Target: mobilization protein from Rhodobacterales.

Target sequence: MTDRSKRVEMLREKLEQAQARLKSAEGEEKKRQRKEDDRRKYIHGGAFLAAMAKASPEDRKRLERFIDKHINRPTDRKFLGLEPLPASPGEKQ

Starting minibinder sequence: HRRRRRDDDDDDDEAAAALAFAVFDAFARLSPADVAELIDILESMAPNPNNRSVFETMFRIFVGLKAEPGLGPEYRPLIRRLREIYDRLYQ

Backbone model:
């Protein structure tokens, strides 16, 4: 093994370390972006819910009925304790 | 009970966050016809300070979701209609 062979191995190790650091940094950036997205959804959805709760009982109920029919993911409805929505007429082919 | 103090607060926050996320996701999925229906509801509501907050929140949500570049142009007339109703009722 020559000095050039040792140099290649050292450079390979540095490359592997840099790649590991990049992967870790990318993971942290994805976590930060996900947290920002979740916060934005929470702020906007929460602001609407808070504003709706201050409306008259009649207006609040109309808005609640509208929103309820558009919360259509079965997993969301189950988690929130909402009644399942009727299946679409075309789903039973 | 084996509840941790912070975990009990986190459970309540988790349920509130789940509802807020579901509401936001519902708004993001509304078709133009669904948006028009919501605007009809908002127009029918009494003009008072509490309902002004509902309108203002709707502006923030729909301007951010439906009028961004890359969204369909079919939502722009609906957002304009929402603004016109707001200006008439609340100025």
């Amino acid at each position: 093994m020559t000095d050039r062979s040792k140099r290649v191995e050292m450079l390979r190790e540095k490359l592997e370390q840099a790649q590991a650091r990049l992967k870790s940094a990318e993971g942290e950036e994805k976590k930060r972006q996900r947290k920002e997205d979740d916060r934005r959804k929470y702020i906007h959805g929460g602001a609407f819910l808070a504003a709706m709760a201050k409306a008259s009982p009649e207006d609040r109920k109309r808005l609640e009925r509208f929103i309820d029919k558009h919360i259509n993911r079965p997993t969301d409805r189950k988690f929130l304790g909402l009644e399942p929505l009727p299946a679409s007429p075309g789903e039973k082919q | 009970h084996r509840r941790r103090r912070r975990d009990d607060d986190d459970d309540d926050d988790e349920a509130a966050a789940a509802l807020a996320f579901a509401v936001f996701d519902a708004f993001a999925r509304l078709s133009p016809a669904d948006v028009a229906e919501l605007i009809d509801i908002l127009e029918s509501m009494a003009p008072n300070p509490n309902n002004r907050s509902v309108f203002e929140t709707m502006f923030r949500i729909f301007v951010g979701l439906k009028a961004e570049p890359g969204l369909g142009p079919e939502y722009r007339p609906l957002i304009r209609r929402l603004r016109e109703i707001y200006d008439r009722l609340y100025q």

All structures and effects on binding described here were computed with a model, and none was measured.

## Design 1

Once F21P/M45K/V54A was introduced, the predicted interaction with the target weakened sharply, and the starting design remained the reference. In binder helix 1, F21 had rested against target D38, K41 and Y42. Proline no longer reached D38 and may also have strained the helix. Loop residue K45 stayed beside target D59 but lost methionine's contact with target L63, while A54 still touched target A51.

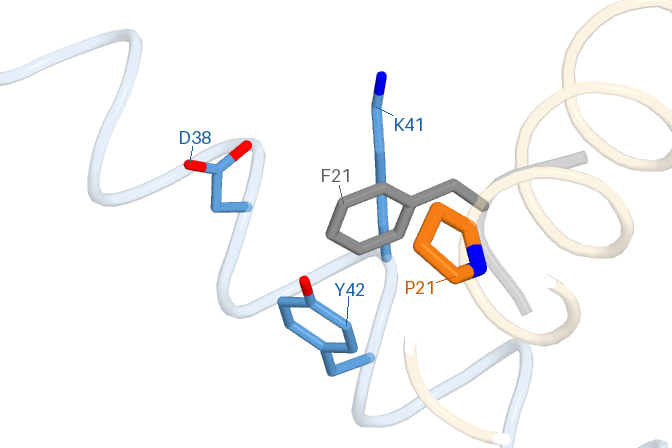
F21P beside target D38, K41 and Y42, with the old side chain in gray, the new one in orange and target residues in blue. Dashes in these pictures mark polar contacts in a single prediction; the text follows the consensus of the predictions, so the two can differ.

## Design 2

Following L30M/E37D/S44I/S53N, the modelled complex was less stable than the reference, and the mutations were dropped. In binder helix 2, the shorter D37 lost the salt bridge to target K69, and I44 could not replace serine's hydrogen bond to target R62. Binder N50 also let go of target K54. M30 kept leucine's partners, target F66 and H70, and position 53 stayed peripheral. The lost polar contacts may together explain the decline.

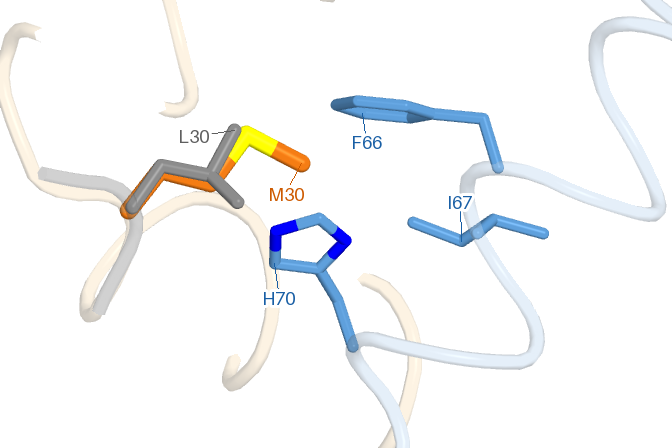
L30M with target F66, I67 and H70.

## Design 3

With A26M/E37M/I41V/L42A, predicted binding came out weaker than for the reference, which was retained. M26 reached beyond target H70 to F66 and I67, but binder helix 2 gave up contacts. V41 lost target L63 and F66, M37 lost the salt bridge to target K69, and A42 no longer grazed the target. Thinner hydrophobic packing along this helix plausibly outweighed the gain.

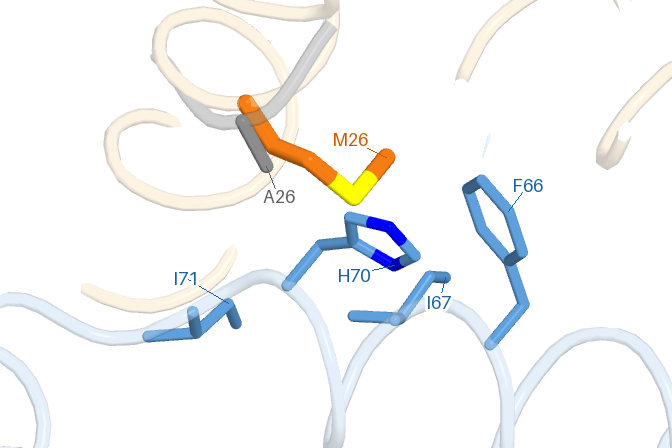
A26M with target F66, I67, H70 and I71.

## Design 4

In silico, A18R/L19R/A22I raised affinity for the target, and this design became the reference. All three mutations lay in binder helix 1. Where A22 had touched only target I71, isoleucine also met D76, F79 and L80. R18 kept the contact with target F79 and added a salt bridge to D76. R19 lay against target L49 and L80 as leucine had, presumably using its aliphatic stem. Fuller packing and the new charge pair may both have helped, although binder D25 lost its salt bridge to target R73.

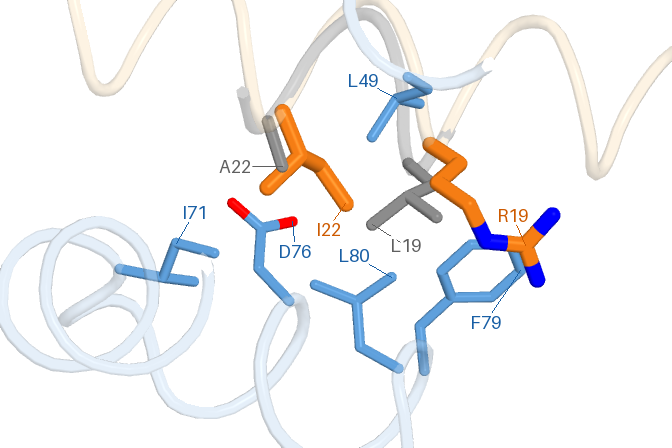
A22I and L19R with target L49, I71, D76, F79 and L80.

## Design 5

Once I22N/V54I/E68K was introduced, the computed interaction weakened, so the reference stood. The polar N22 lost target F79 and L80. In a binder loop, K68 had no stable contact, whereas glutamate had paired with target R40. These losses seem to have outweighed the broader reach of I54 in helix 3, which added target F48, M52 and L63 to its contact with A51.

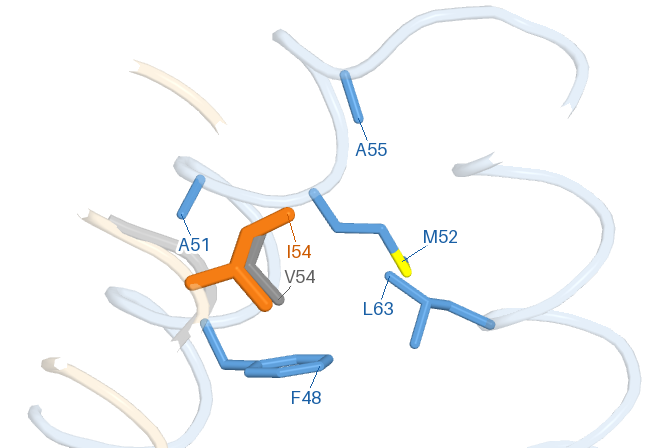
V54I with target F48, A51, M52, A55 and L63.

## Design 6

Following I22F/D34R/E37W/E68D, the complex was predicted to be less stable, and none of the mutations was kept. F22 held target D76, F79 and L80 but lost I71. Salt bridges disappeared from binder positions 18, 37 and 68, to target D76, K69 and R40 respectively. R34 also put a positive charge near target K69. Poorer fit and poorer electrostatics were both possible causes.

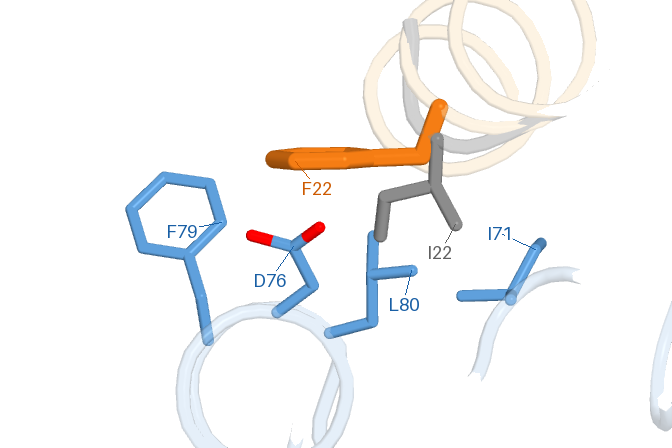
I22F with target I71, D76, F79 and L80.

## Design 7

With R29Q/L38V/I41D/T57I, modelled binding came out far weaker than for the reference, which stayed in place. D41 put a charge against target F66 and lost isoleucine's contact with L63. Binder L30 and M45 also pulled away from this hydrophobic patch, so its disruption was a likely cause. V38 still touched target F66, Q29 removed a like-charge approach to target R73, and I57 added target A51.

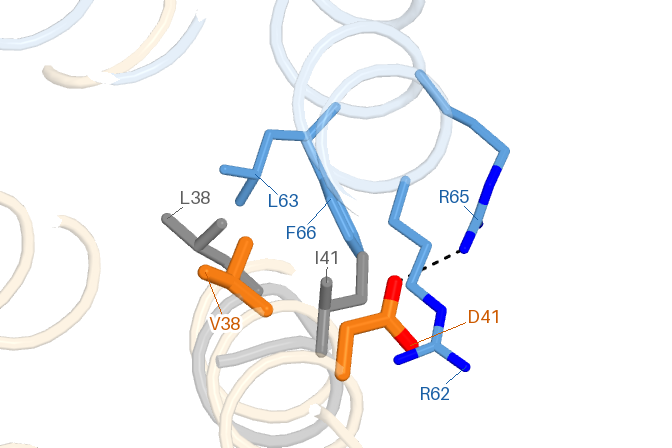
I41D and L38V with target R62, L63, R65 and F66.

## Design 8

In silico, A16I/A17G/I22F/N51H lowered affinity, and the set was discarded. G17 largely lost alanine's packing on target Y42, and glycine tends to loosen helices. F22 kept all of isoleucine's partners this time, but binder R18 again lost its salt bridge to target D76, suggesting that the ring disturbed its neighbors. I16 only brushed target L49. H51 traded a hydrogen bond to target D59 for one to the backbone of target S56.

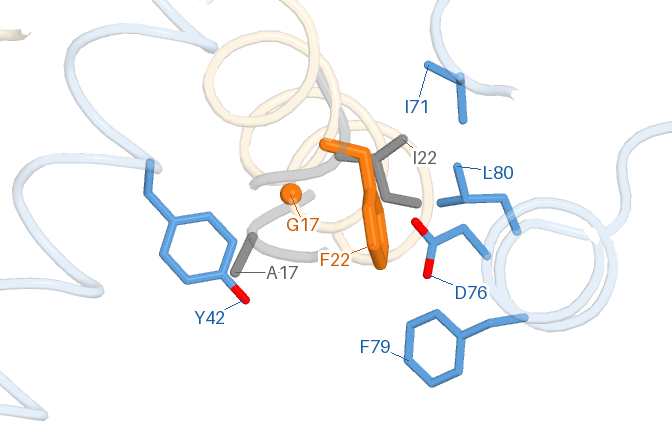
I22F and A17G with target Y42, I71, D76, F79 and L80.

## Design 9

Once F21I/V23Q/A26Q/F27L was introduced, the predicted interaction weakened greatly, leaving the reference unchanged. I21 lost target D38, as proline had. Q23 lost target F48 and placed a polar amide against the hydrophobic L49 and I67, probably an expensive burial. L27 kept target F48 but not I67. A new hydrogen bond from Q26 to the backbone of target H70 evidently did not compensate.

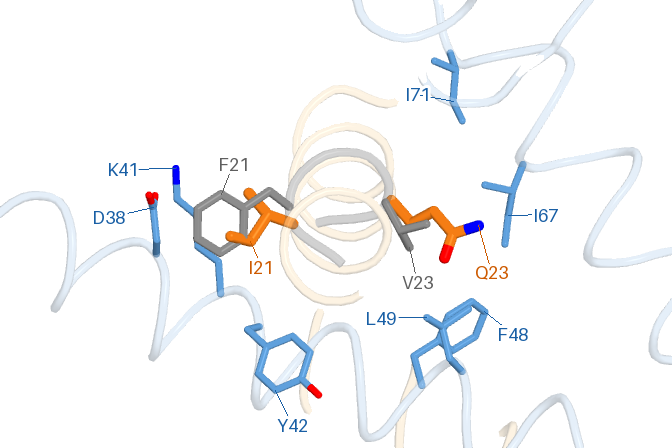
F21I and V23Q with target D38, K41, Y42, F48, L49, I67 and I71.

## Design 10

Following F21R/F24Y/G64D/E68H, the modelled complex was more stable, and this design became the reference. In binder helix 3, G64 had made no steady contact, whereas aspartate lay against target R40 and H44 and formed a salt bridge with R40. H68 gave up glutamate's bridge to that arginine but still touched it, and no longer put a negative charge near target D37. R21 lost target Y42 but kept K41 and the acidic D38, while Y24 retained target K41 and H44. Better charge matching was a plausible explanation, though no single mutation could be credited.

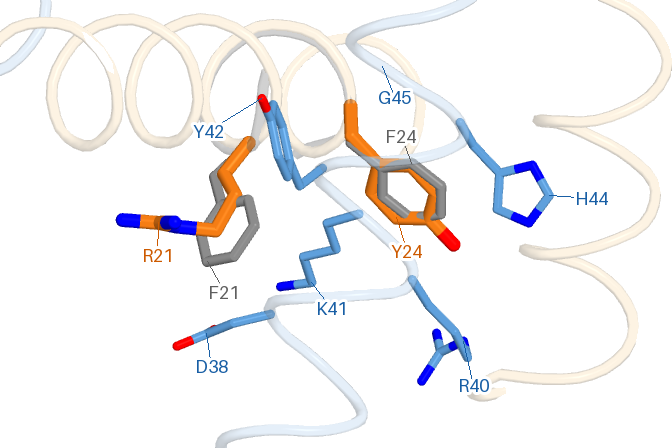
F21R and F24Y with target D38, R40, K41, Y42, H44 and G45.

## Design 11

With R3E/F27A/N50L/T57E, computed binding came out about equal to the reference, and the mutations were not adopted. A27 lost phenylalanine's packing on target F48 and I67. L50 exchanged a hydrogen bond to the backbone of target K54 for added contact with A55. E57 still lay on target A47 and F48, and position 3 remained outside the interface. Small gains elsewhere, such as binder V54 reaching target M52, may have offset the missing ring.

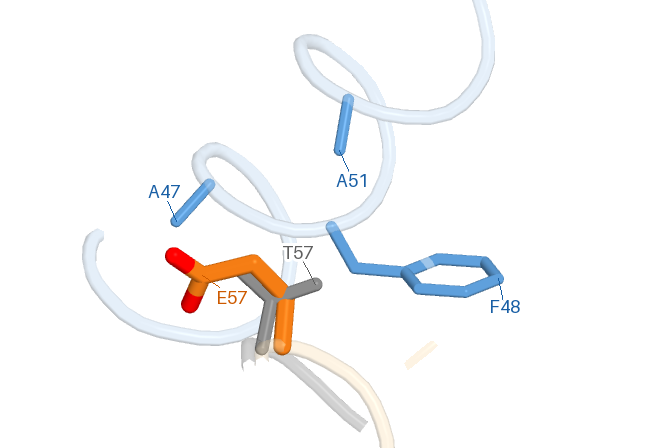
T57E with target A47, F48 and A51.

## Design 12

In silico, A15R/A16R/E37Q left affinity essentially unaltered, and the reference was kept. R15 touched target F79 and R16 grazed target Y42, just as the alanines had. Q37 lost the salt bridge to target K69 and most of its contact with F66, suggesting that this charge pair contributed little.

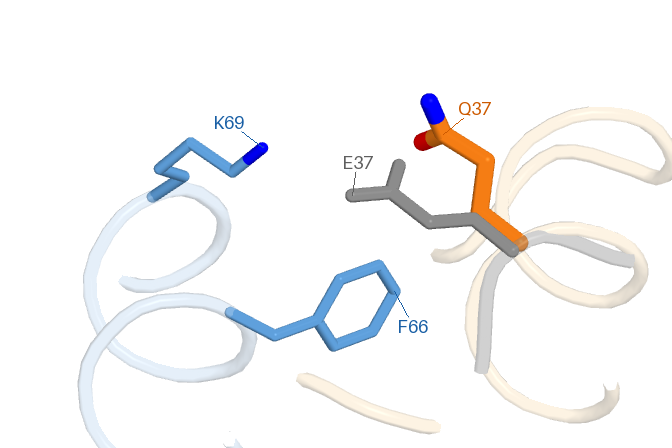
E37Q with target F66 and K69.

## Design 13

Once A17F/I22V/L38E/D64F was introduced, the modelled interaction weakened, and the design was set aside. V22, a carbon shorter than isoleucine, no longer reached target F79 or L80. F64 lay on target R40 and H44 but could not form the salt bridge, and E38 placed a charge against target F66. Any of these could have been costly. F17 gained target D38, while binder R21 lost it.

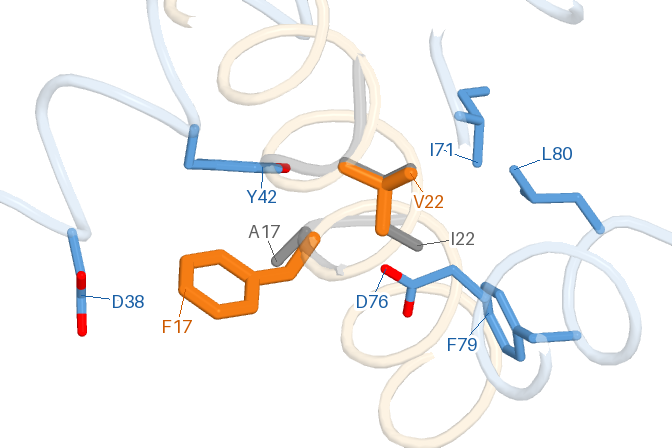
I22V and A17F with target D38, Y42, I71, D76, F79 and L80.

## Design 14

Following D13E/L30M/S53A, the predicted complex was about as stable as the reference and did not replace it. M30 added target I67 to leucine's contacts with F66 and H70. E13 and A53 only skimmed target Y42 and A51, respectively. Binder E37 lost its bridge to target K69, again without apparent cost. The result suggested that L30M was not the main problem in design 2.

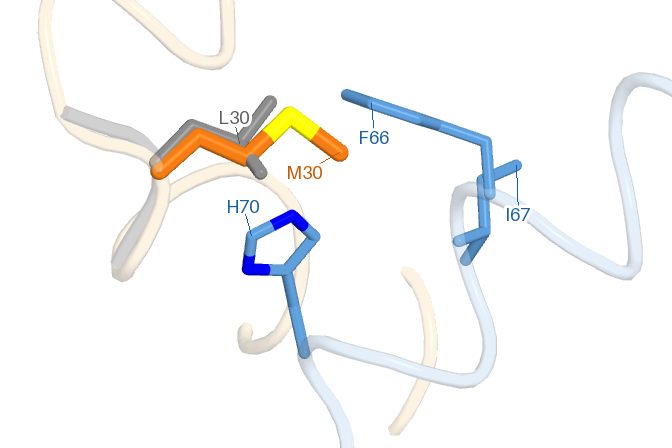
L30M with target F66, I67 and H70.

## Design 15

With Y24Q/E37W/V54Y/D64V, predicted binding came out much weaker than for the reference, and the set was rejected. The model could not place the binder reliably, so there were no new contacts to interpret. The mutations removed the ring that had lain on target K41 and H44 and the acids paired with target R40 and K69. They also put a bulky tyrosine where valine had met target A51.

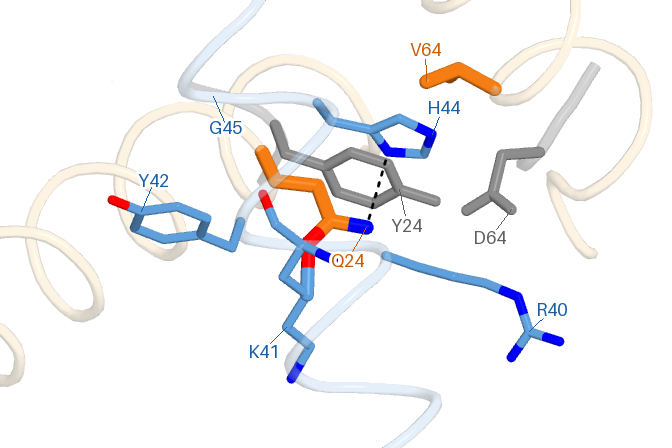
Y24Q and D64V with target R40, K41, Y42, H44 and G45.

## Design 16

In silico, R19Y/Y24L/L30F/D64S reduced affinity, so the reference carried on. L24 lost target H44 and gained G45, while S64 lost both H44 and the salt bridge to target R40. Binder R21 shifted from target D38 and K41 to Y42. Y19 and F30 kept their predecessors' partners, which pointed to the rearrangement around target R40, K41 and H44 as the likelier cause.

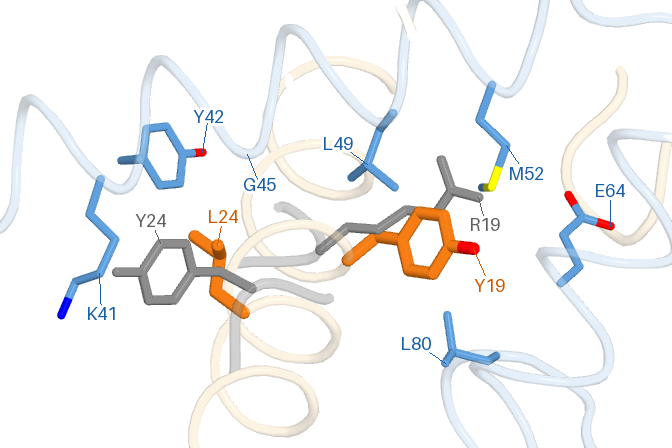
R19Y and Y24L with target K41, Y42, G45, L49, M52, E64 and L80.

## Design 17

Once A16W/A26T/H68E was introduced, the computed interaction persisted roughly unaltered, and the mutations were not carried forward. W16 spread over target Y42, G46, L49 and A50, where alanine had hardly reached the surface. T26 still touched target H70, and E68 regained the salt bridge to target R40. The contacts did not explain why these additions brought no clear gain.

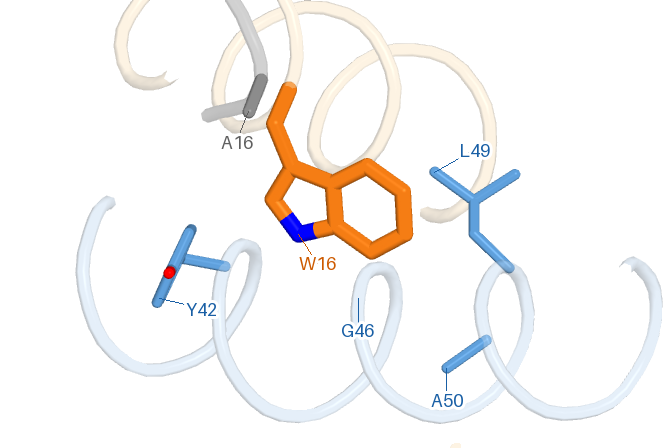
A16W with target Y42, G46, L49 and A50.

## Final design and target preferences

The best design overall was design 10, which carried A18R/L19R/A22I/F21R/F24Y/G64D/E68H and was predicted to bind more strongly than the starting sequence.

Final sequence: HRRRRRDDDDDDDEAAARRARIVYDAFARLSPADVAELIDILESMAPNPNNRSVFETMFRIFVDLKAHPGLGPEYRPLIRRLREIYDRLYQ

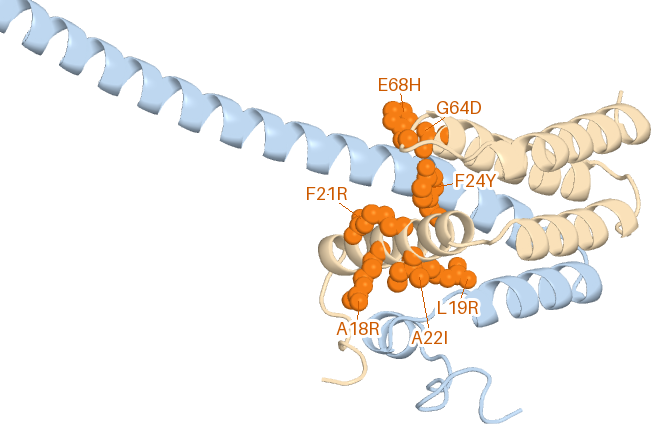
The whole final complex, with the target in pale blue, the binder in pale orange and side chains that differ from the start as orange spheres.

Because mutations were always tested in groups, preferences at single positions remain inferences. The predictions favored a hydrophobic center with matched charges around it. In binder helix 1, that meant isoleucine at 22 against target I71, F79 and L80, since designs with valine, asparagine or phenylalanine there all fared worse. It also meant nonpolar V23 against target F48 and L49, and an aromatic ring at 24 against target K41 and H44. In helix 2, hydrophobic L38 and I41 were favored over target F66.

Around this center, the predictions favored arginine at binder position 18 for target D76, aspartate at 64 for target R40, and a side chain at 21 long enough to reach target D38. Binder positions 15 and 16 appeared tolerant, and neither the ring at 27 nor the salt bridge from 37 seemed essential. The changes to avoid were acids at binder positions 38 and 41, a polar residue at 22 or 23, proline or glycine within helix 1, and loss of the acid at 64. Extra contact alone did not reliably improve predicted binding.